# Workshop: Fitting a Nanobody to a HicB-like Antitoxin

The target is a HicB-like antitoxin of toxin-antitoxin system domain-containing protein from Alphaproteobacteria: METSMATAYYPAIIERGNDGFGVTFPDLPGCTSFGTSLQDAARNAEEALDGHLNVAAEYGDSIPEPSNLDEIGHHPDVDEVARLLVRVERPGRAVRLNITLDEGLLARIDRVAKNRSGFLAEAARRALQSAGA

The starting binder is a nanobody, numbered here sequentially along the chain: QVQLQESGGGLVQAGGSLRLSCAASGSTFSINAMGWYRQAPGKEREFVAGIFRSGFATYADSVKGRFTISRDNDTVYLQMNSLKPEDTAVYYCAADLGGPVARFPYMKYWGQGTQVTVSS

Structure prediction before any mutation:
């Protein structure tokens, strides 16, 4: 089973609100943003989507695949003003693995880190950045 | 920091109505997003409804048309109509101070919860 770390596009619905525009994601209940202009609403939707997926991954929640925008229905009672596809870099799923580390090294990690997995993940990210990957 | 106090829960017959309220206190900044969540025994907590300071509201599909979220400053309300036994849960209020985005399932501040029981 392959974990995807890929660009994805989630459909978003922009609705007119009292003092601006709200954006919701049909695939991601509760992922929401608001803006006083359409451009602000769209920009805030990018931040909302990115943050939502990253927090979902941190909690180990499943991340739905994006729906096709043209398959999402229109609700006549909603003051929908626009639809868009919002680009995001999907985080990979957390995968449980068993590893072996030197006992002394692990003790040093435990003295400075509250969470072993978080420490190791950050270390790996830094190493990959240095290697140009 | 931010303290949330829910009220309005109780026992109600199917088809009935309840109104929940939640007051937030202790924040030096305006609360941007507030929401309602519920957790039935043995199930995960689920998003019910959320509302921005602007008044923009969003709902879970399971409650659309039956529940209405509303807000007066840092007090949020949930009007629950046409209640079903499946709505039985502990209802939690939550809040976040952030800017123009909300991740309603992942809010920062949480209340203690109020029980809603819907009998057949």
């Amino acid at each position: 089973m392959e974990t995807s770390m890929a660009t994805a596009y989630y459909p978003a619905i922009i609705e007119r609100g009292n003092d601006g525009f709200g954006v919701t994601f049909p695939d991601l209940p509760g992922c929401t943003s608001f803006g006083t202009s359409l451009q602000d609403a769209a920009r805030n939707a990018e931040e909302a989507l990115d943050g939502h997926l990253n927090v979902a991954a941190e909690y180990g929640d499943s991340i739905p695949e994006p729906s096709n925008l043209d398959e999402i229905g229109h609700h006549p009672d909603v003051d929908e003003v626009a639809r868009l596809l919002v680009r995001v870099e999907r985080p990979g799923r957390a995968v449980r693995l068993n590893i072996t580390l030197d006992e002394g090294l692990l003790a040093r990690i435990d003295r400075v880190a509250k969470n072993r997995s978080g420490f190791l993940a950050e270390a790996a990210r830094r190493a990959l950045q240095s290697a140009g990957a | 920091q931010v303290q949330l106090q829910e009220s309005g829960g109780g026992l109600v017959q199917a088809g009935g109505s309840l109104r929940l309220s939640c007051a937030a206190s202790g924040s030096t900044f305006s609360i941007n997003a507030m929401g309602w969540y519920r957790q039935a025994p043995g199930k995960e907590r689920e998003f019910v409804a959320g509302i921005f300071r602007s008044g923009f509201a969003t709902y879970a599909d399971s409650v659309k048309g039956r529940f209405t979220i509303s807000r007066d400053n840092d007090t949020v309300y949930l009007q629950m109509n046409s209640l079903k036994p499946e709505d039985t849960a502990v209802y939690y209020c939550a809040a976040d101070l952030g800017g123009p985005v909300a991740r309603f399932p992942y809010m920062k501040y949480w209340g203690q919860g109020t029980q809603v029981t819907v009998s057949s």

Structures and outcomes alike are computed, not measured: each reported effect rests on how a structure prediction model rates the interface.

## Trial 1: Ser54→Glu

Residue 54 of the binder sits in CDR2. What happens when its small, polar serine becomes a longer, negatively charged glutamate?

Result: the substitution is predicted to be tolerated, with no real change in rank, and the starting design stays the template. Ser54 rests against the target's Phe34, and Glu54 does the same. Elsewhere, the binder's Lys64 now touches the target's His75, and Tyr106 touches Asp61. The new charge finds no partner of its own among the contacts, which probably explains the flat outcome.

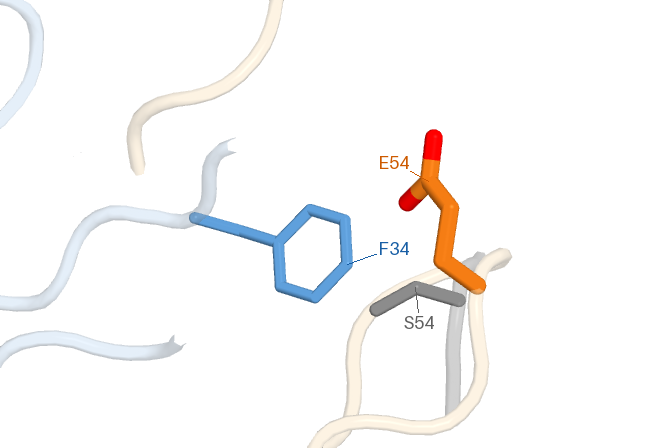
Close-up of Ser54→Glu beside the target's Phe34, with the old side chain in gray, the new one in orange and the target's residues in blue. Here and below, any dashes link polar atoms that lie close in one sampled model; the text follows the consensus of the predictions, so the two can differ.

## Trial 2: Tyr106→Thr

Tyr106 lies near the end of the long CDR3 loop. Can a small threonine, which keeps a hydroxyl but has no ring, take its place?

Result: the variant ranks worse, so the template is unchanged. In the template, Tyr106 lies against His52, Val55, Ala56 and Tyr59 on a target helix and hydrogen-bonds to Asp61. The model cannot settle on a position for Thr106, so none of these contacts can be counted on. The likely reason is size: threonine is too small to replace the broad aromatic surface.

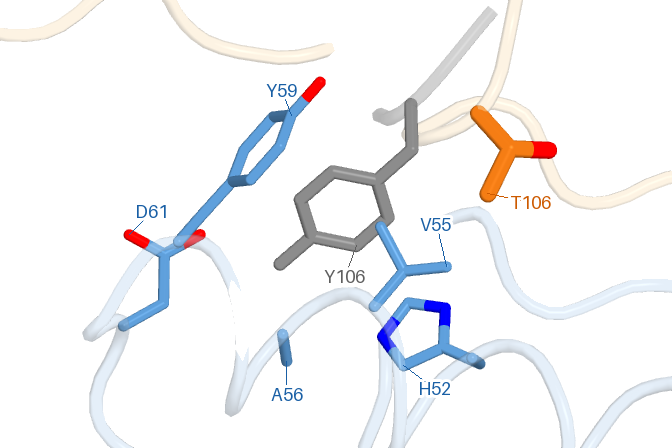
Close-up of Tyr106→Thr, laid onto the earlier design's pose, with the target's His52, Val55, Ala56, Tyr59 and Asp61.

## Trial 3: Tyr106→Arg

The same CDR3 position can also be given length and a positive charge. Does arginine suit it, with the acidic Asp61 of the target close by?

Result: the modelled interaction gets weaker, and the template stays as it is. Tyr106 brings both its helix contacts and its hydrogen bond to Asp61, whereas Arg106 has no reliably predicted placement. Opposite charge alone does not appear to make up for the lost ring. Thr106 and Arg106 differ greatly in size and charge, but both lack an aromatic group.

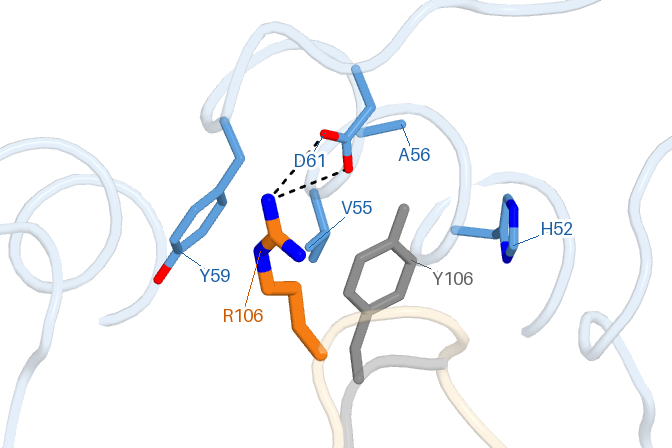
Close-up of Tyr106→Arg with the target's His52, Val55, Ala56, Tyr59 and Asp61.

## Trial 4: Phe104→Trp

Phe104 is in the middle of CDR3. What does a still larger aromatic side chain, tryptophan, do here?

Result: predicted affinity is lower, and Phe104 remains in the template. On paper the contacts look at least as good: the backbone hydrogen bond to the target's Gly30 persists, as does the packing on Gly30 and Thr32, and Trp104 adds a hydrogen bond to Thr32. The contacts therefore don't explain the drop. Tryptophan's extra bulk may carry a cost that they do not show.

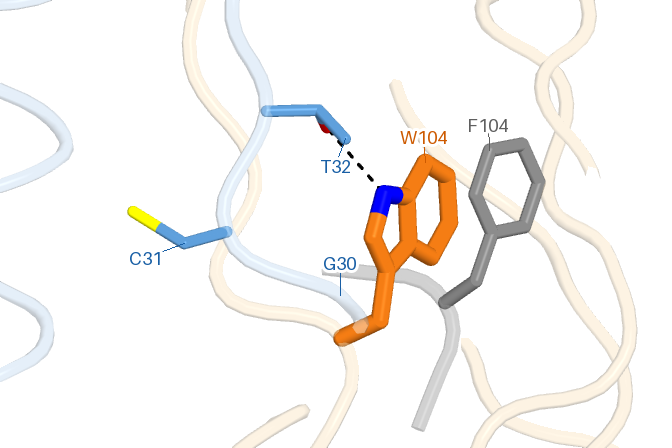
Close-up of Phe104→Trp with the target's Gly30, Cys31 and Thr32.

## Trial 5: Thr58→Asn

Thr58 is at the edge of CDR2. Would asparagine, polar like threonine but with an amide group, change anything?

Result: the two designs rank about the same, and the template keeps Thr58. Threonine makes only fleeting contact with the target's Thr24 and Thr32, while Asn58 rests on both more firmly. That modest gain does not register in the ranking, perhaps because one small polar group has simply replaced another at the margin of the interface.

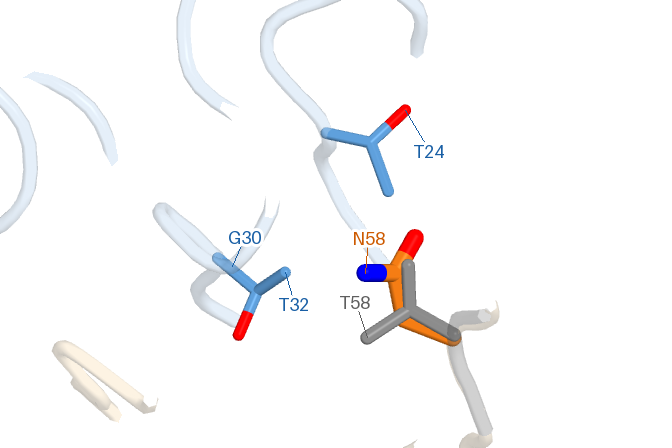
Close-up of Thr58→Asn with the target's Thr24, Gly30 and Thr32.

## Trial 6: Phe56→Leu

Phe56 is another CDR2 residue. If its ring is exchanged for the branched, equally greasy side chain of leucine, does the interface hold?

Result: the substitution is predicted to be damaging, so Phe56 stays in the template. The phenylalanine packs across strand residues Glu15, Gly22, Thr32 and Phe34 of the target. Leu56 is not placed with confidence, and those contacts go with it. Leucine is hydrophobic too, which suggests that the flat aromatic ring matters here as well as the greasiness.

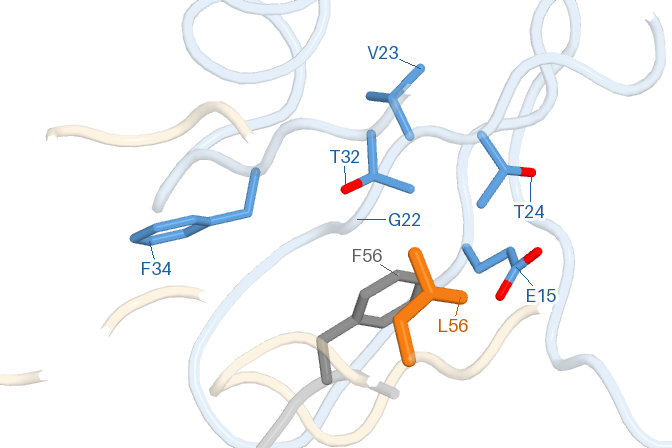
Close-up of Phe56→Leu with the target's Glu15, Gly22, Val23, Thr24, Thr32 and Phe34.

## Trial 7: Phe56→Thr

What if the same CDR2 position receives threonine, which is both smaller and more polar?

Result: this variant ranks far worse, and the template is again retained. Phe56's packing on Glu15, Gly22, Thr32 and Phe34 has no dependable replacement, since the position of Thr56 is uncertain in the model. Threonine gives up the ring and most of the hydrophobic surface together, a plausible reason for so large a fall.

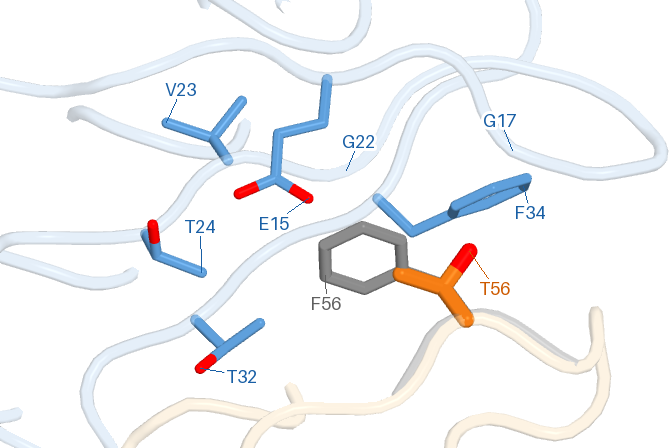
Close-up of Phe56→Thr, laid onto the earlier design's pose, with the target's Glu15, Gly17, Gly22, Val23, Thr24, Thr32 and Phe34.

## Trial 8: Ser54→Arg

Back at CDR2 residue 54, how does the interface respond to a long side chain with a positive charge?

Result: there is no meaningful shift in predicted affinity, and Ser54 stays in the template. Arg54 keeps the contact with the target's Phe34 that serine makes. Lys64 meets His75 and Tyr106 meets Asp61, just as they do with Glu54. Since opposite charges give the same flat outcome, the charge at this position seems to matter little.

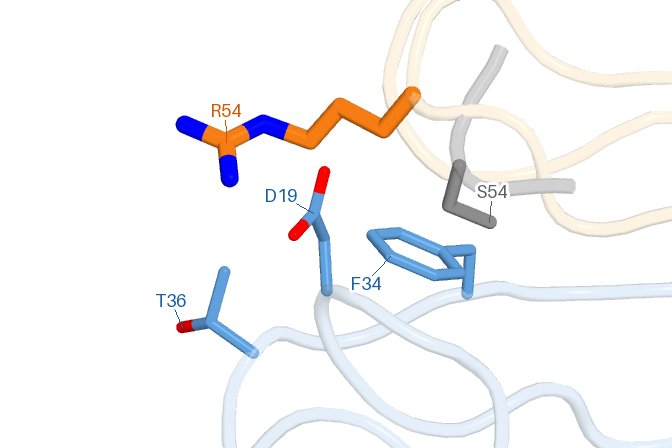
Close-up of Ser54→Arg with the target's Asp19, Phe34 and Thr36.

## Trial 9: Pro100→Asp

Pro100 opens the part of CDR3 that meets the target. What follows when this rigid, nonpolar residue becomes a negatively charged aspartate?

Result: the variant ranks better and becomes the new template. The backbone hydrogen bond between residue 100 and the target's Phe34 survives. The side chain's contact moves from Asn44, on a helix, to Phe34, on a strand. Lys64 also touches His75, but that contact appears with both neutral substitutions at residue 54, so it is unlikely to be the cause. The contacts leave the gain largely unexplained.

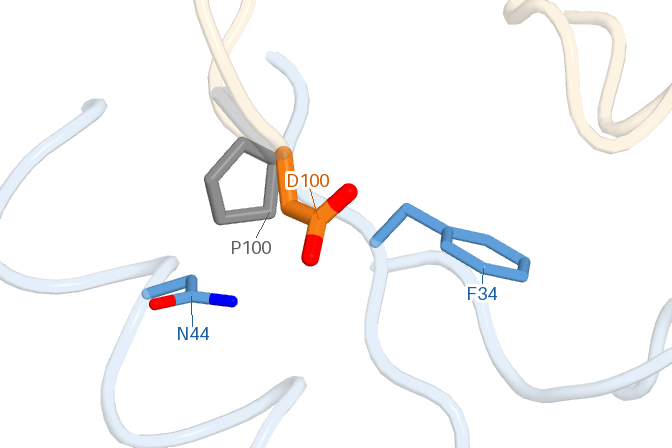
Close-up of Pro100→Asp with the target's Phe34 and Asn44.

## Trial 10: Ala33→Val and Arg103→His

Two substitutions arrive together: a slightly larger hydrophobic residue in CDR1, and histidine in place of arginine in CDR3. What does the pair do?

Result: the modelled interaction gets stronger, and both substitutions are carried forward in the new template. Residue 33 has no steady contact with the target before or after. Arg103 packs on Gly51 and His52 of a target helix; His103 keeps both, adds Ala48 and forms a hydrogen bond to His52. The framework residue Phe47 loses its contact with Pro29. The new contacts at residue 103 may contribute, but the pair was not separated, so neither substitution can claim the gain.

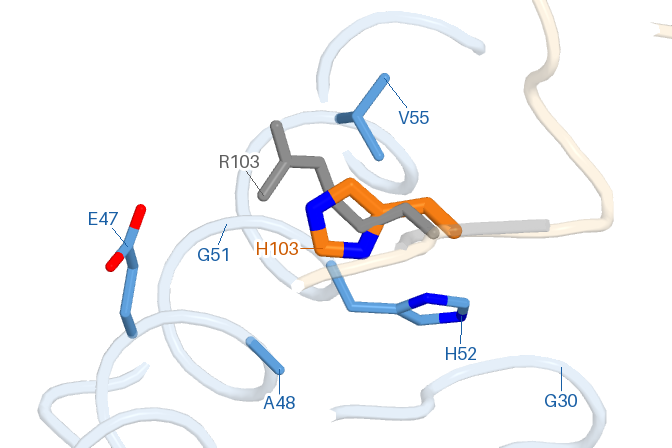
Close-up of Arg103→His with the target's Gly30, Glu47, Ala48, Gly51, His52 and Val55.

## Trial 11: Thr58→Pro and Pro105→Phe

Here proline enters CDR2 at residue 58 while phenylalanine replaces proline at CDR3 residue 105. Can the interface absorb both?

Result: the double variant ranks far worse, and the template stands. Pro58 rests on the target's Thr32. Pro105 touches Gly30 and His52, but Phe105 touches Pro29 instead, and the hydrogen bond from His103 to His52 disappears. Lost contact with the helix around His52 may be part of the story, though the trial cannot say which substitution does the harm.

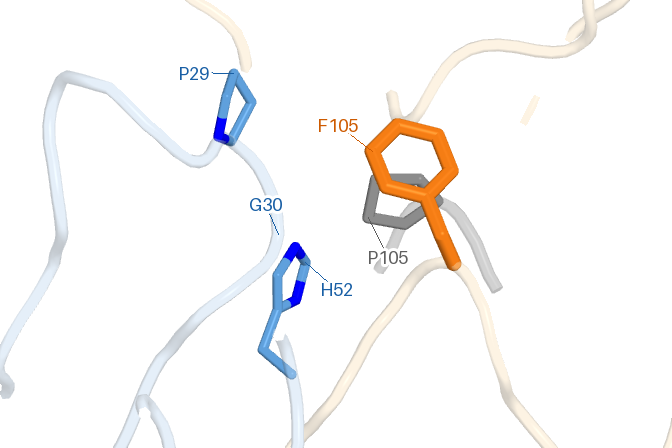
Close-up of Pro105→Phe with the target's Pro29, Gly30 and His52.

## Trial 12: Ala102→Val

Ala102 sits at the center of the CDR3 contact region. Is there room for valine, which is only a little larger?

Result: predicted affinity is lower, so Ala102 remains in the template. The backbone hydrogen bond between residue 102 and the target's Thr32 is intact in both designs. What goes missing is next door, where His103 no longer hydrogen-bonds to His52. The added bulk may disturb that neighbor.

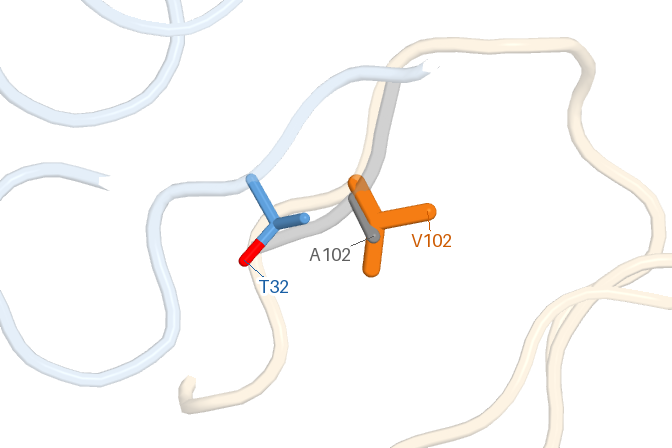
Close-up of Ala102→Val with the target's Thr32.

## Trial 13: Val101→Ala

One position earlier in CDR3, what happens if valine is trimmed to alanine?

Result: the variant ranks worse and is not carried forward. Val101 packs on Asn44, Glu47 and Ala48 along a target helix; Ala101 still reaches Glu47 and Ala48 but not Asn44. The hydrogen bond between His103 and His52 is lost as well. A smaller side chain offers less hydrophobic surface, which probably counts against it.

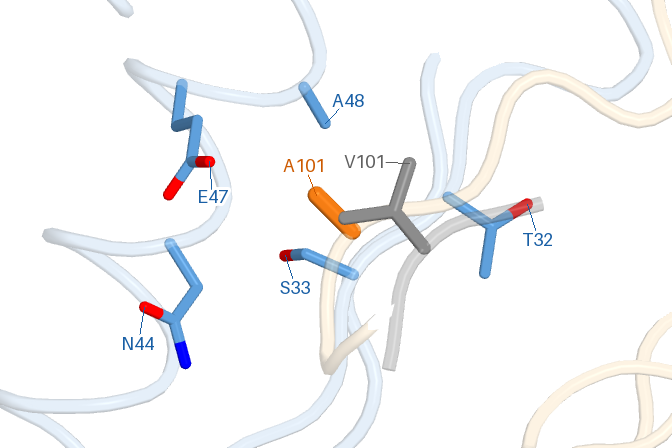
Close-up of Val101→Ala with the target's Thr32, Ser33, Asn44, Glu47 and Ala48.

## Trial 14: Phe56→Ile

CDR2 residue 56 is tested once more, now with isoleucine, a hydrophobic side chain that branches close to the backbone. Does it serve?

Result: the substitution is predicted to be severely damaging, and the template keeps its phenylalanine. Phe56 packs on Glu15, Gly22 and Phe34 of the target, while Ile56 cannot be placed reliably. As with leucine and threonine, the aromatic ring is gone, and hydrophobic character by itself does not appear to rescue the position.

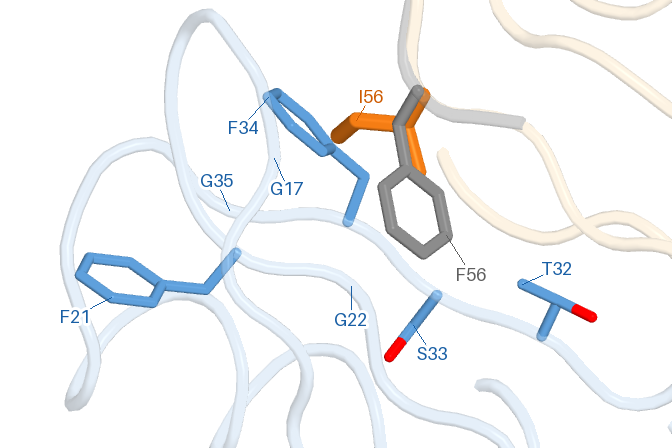
Close-up of Phe56→Ile, laid onto the earlier design's pose, with the target's Gly17, Phe21, Gly22, Thr32, Ser33, Phe34 and Gly35.

## Trial 15: Val101→His

If CDR3 residue 101 becomes larger and more polar, as histidine, does it find better company?

Result: the modelled interaction gets weaker, and Val101 stays in the template. His101 keeps Ala48 and picks up Ser33 but gives up Asn44 and Glu47. Asp100 also loses its side-chain contact with Phe34. Histidine's polarity may suit this spot less well than valine's compact, greasy surface.

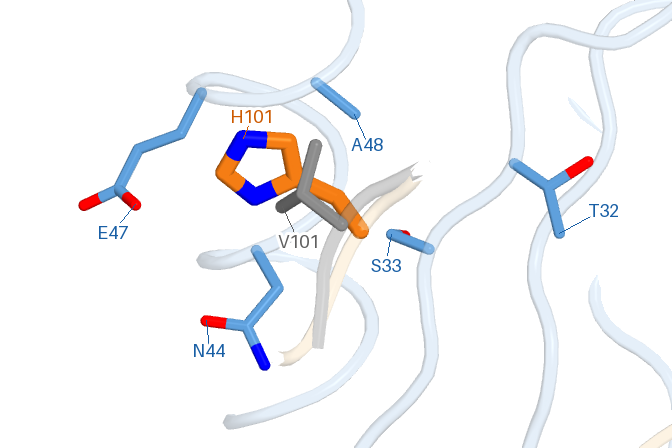
Close-up of Val101→His with the target's Thr32, Ser33, Asn44, Glu47 and Ala48.

## Trial 16: Phe104→Tyr

At CDR3 residue 104, what does it mean to keep the phenyl ring and add only a hydroxyl?

Result: this substitution is predicted to be advantageous, and Tyr104 enters the new template. Its backbone hydrogen bond to the target's Gly30 and its packing on that residue remain, but the contact with Thr32 is lost. Val101 also lets go of Asn44. The listed contacts shrink while the ranking improves, so they do not explain the gain.

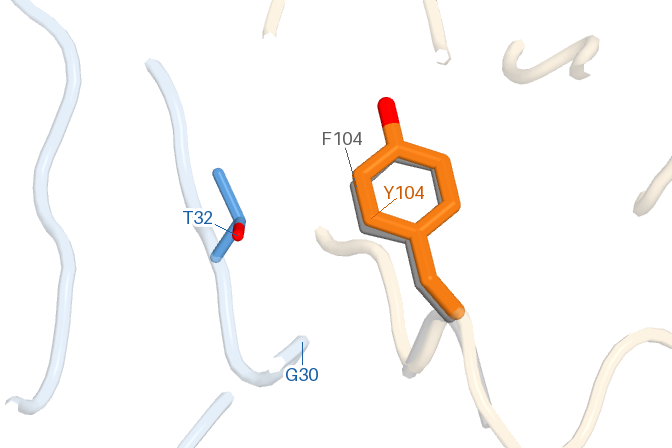
Close-up of Phe104→Tyr with the target's Gly30 and Thr32.

## Trial 17: His103→Phe

His103 is in CDR3, facing a target helix. Can phenylalanine, aromatic but nonpolar, stand in for it?

Result: the variant ranks far worse, and His103 is kept. Phe103 still packs on Ala48 and Gly51 but loses both the packing on His52 and the hydrogen bond to it. A nonpolar ring cannot make that side-chain hydrogen bond, which likely accounts for some of the fall.

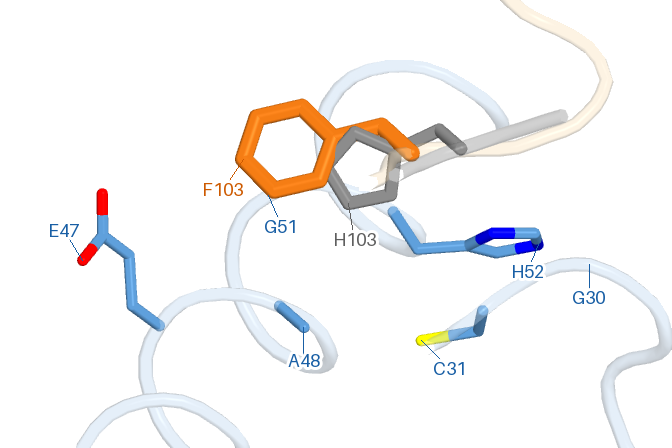
Close-up of His103→Phe with the target's Gly30, Cys31, Glu47, Ala48, Gly51 and His52.

## The Best Design

The template from the Phe104→Tyr trial is the overall best. It carries Ala33→Val, Pro100→Asp, Arg103→His and Phe104→Tyr, and it ranks far better than the start, with a predicted interface of moderate confidence: QVQLQESGGGLVQAGGSLRLSCAASGSTFSINVMGWYRQAPGKEREFVAGIFRSGFATYADSVKGRFTISRDNDTVYLQMNSLKPEDTAVYYCAADLGGDVAHYPYMKYWGQGTQVTVSS

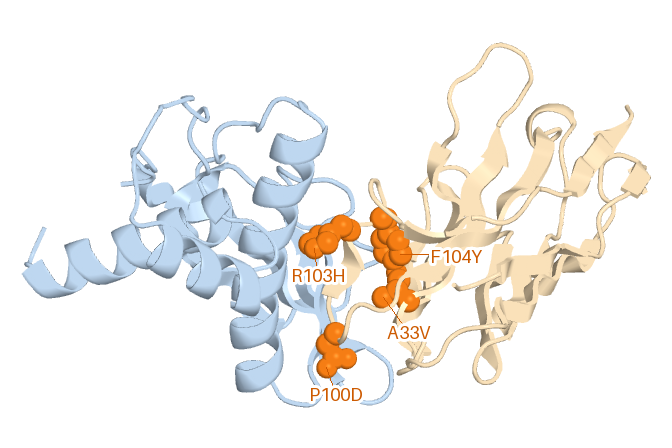
The whole final complex, with the target in pale blue, the binder in pale orange and the side chains that differ from the start as orange spheres.

## What This Target Wants from a Binder

The predictions favor two aromatic anchors. Residue 56 in CDR2 needs phenylalanine against the target's strands; leucine, isoleucine and threonine all fare worse. Residue 106 in CDR3 needs tyrosine, which covers the helix around His52 to Tyr59 and hydrogen-bonds to Asp61; neither threonine nor arginine replaces it.

Between them, CDR3 calls for careful sizing. Valine is favored at 101 over alanine or histidine, although its contact with Asn44 seems dispensable, since the best design lacks it. Alanine is favored over valine at 102. At 103, histidine clearly outranks phenylalanine, but its advantage over arginine was seen only alongside Ala33→Val. At 104, tyrosine is favored over phenylalanine, while tryptophan ranked below phenylalanine in an earlier template. Aspartate is favored over proline at 100, for reasons the contacts leave open.

Residue 54 tolerates either charge, and residue 58 accepts asparagine, so neither looks like a promising place to seek large gains. The predictions advise against removing the aromatic rings at 56 and 106, adding bulk at 102, or giving up the polar group at 103. Proline at 58 together with phenylalanine at 105 is also best avoided, though which of the two does the damage remains unknown.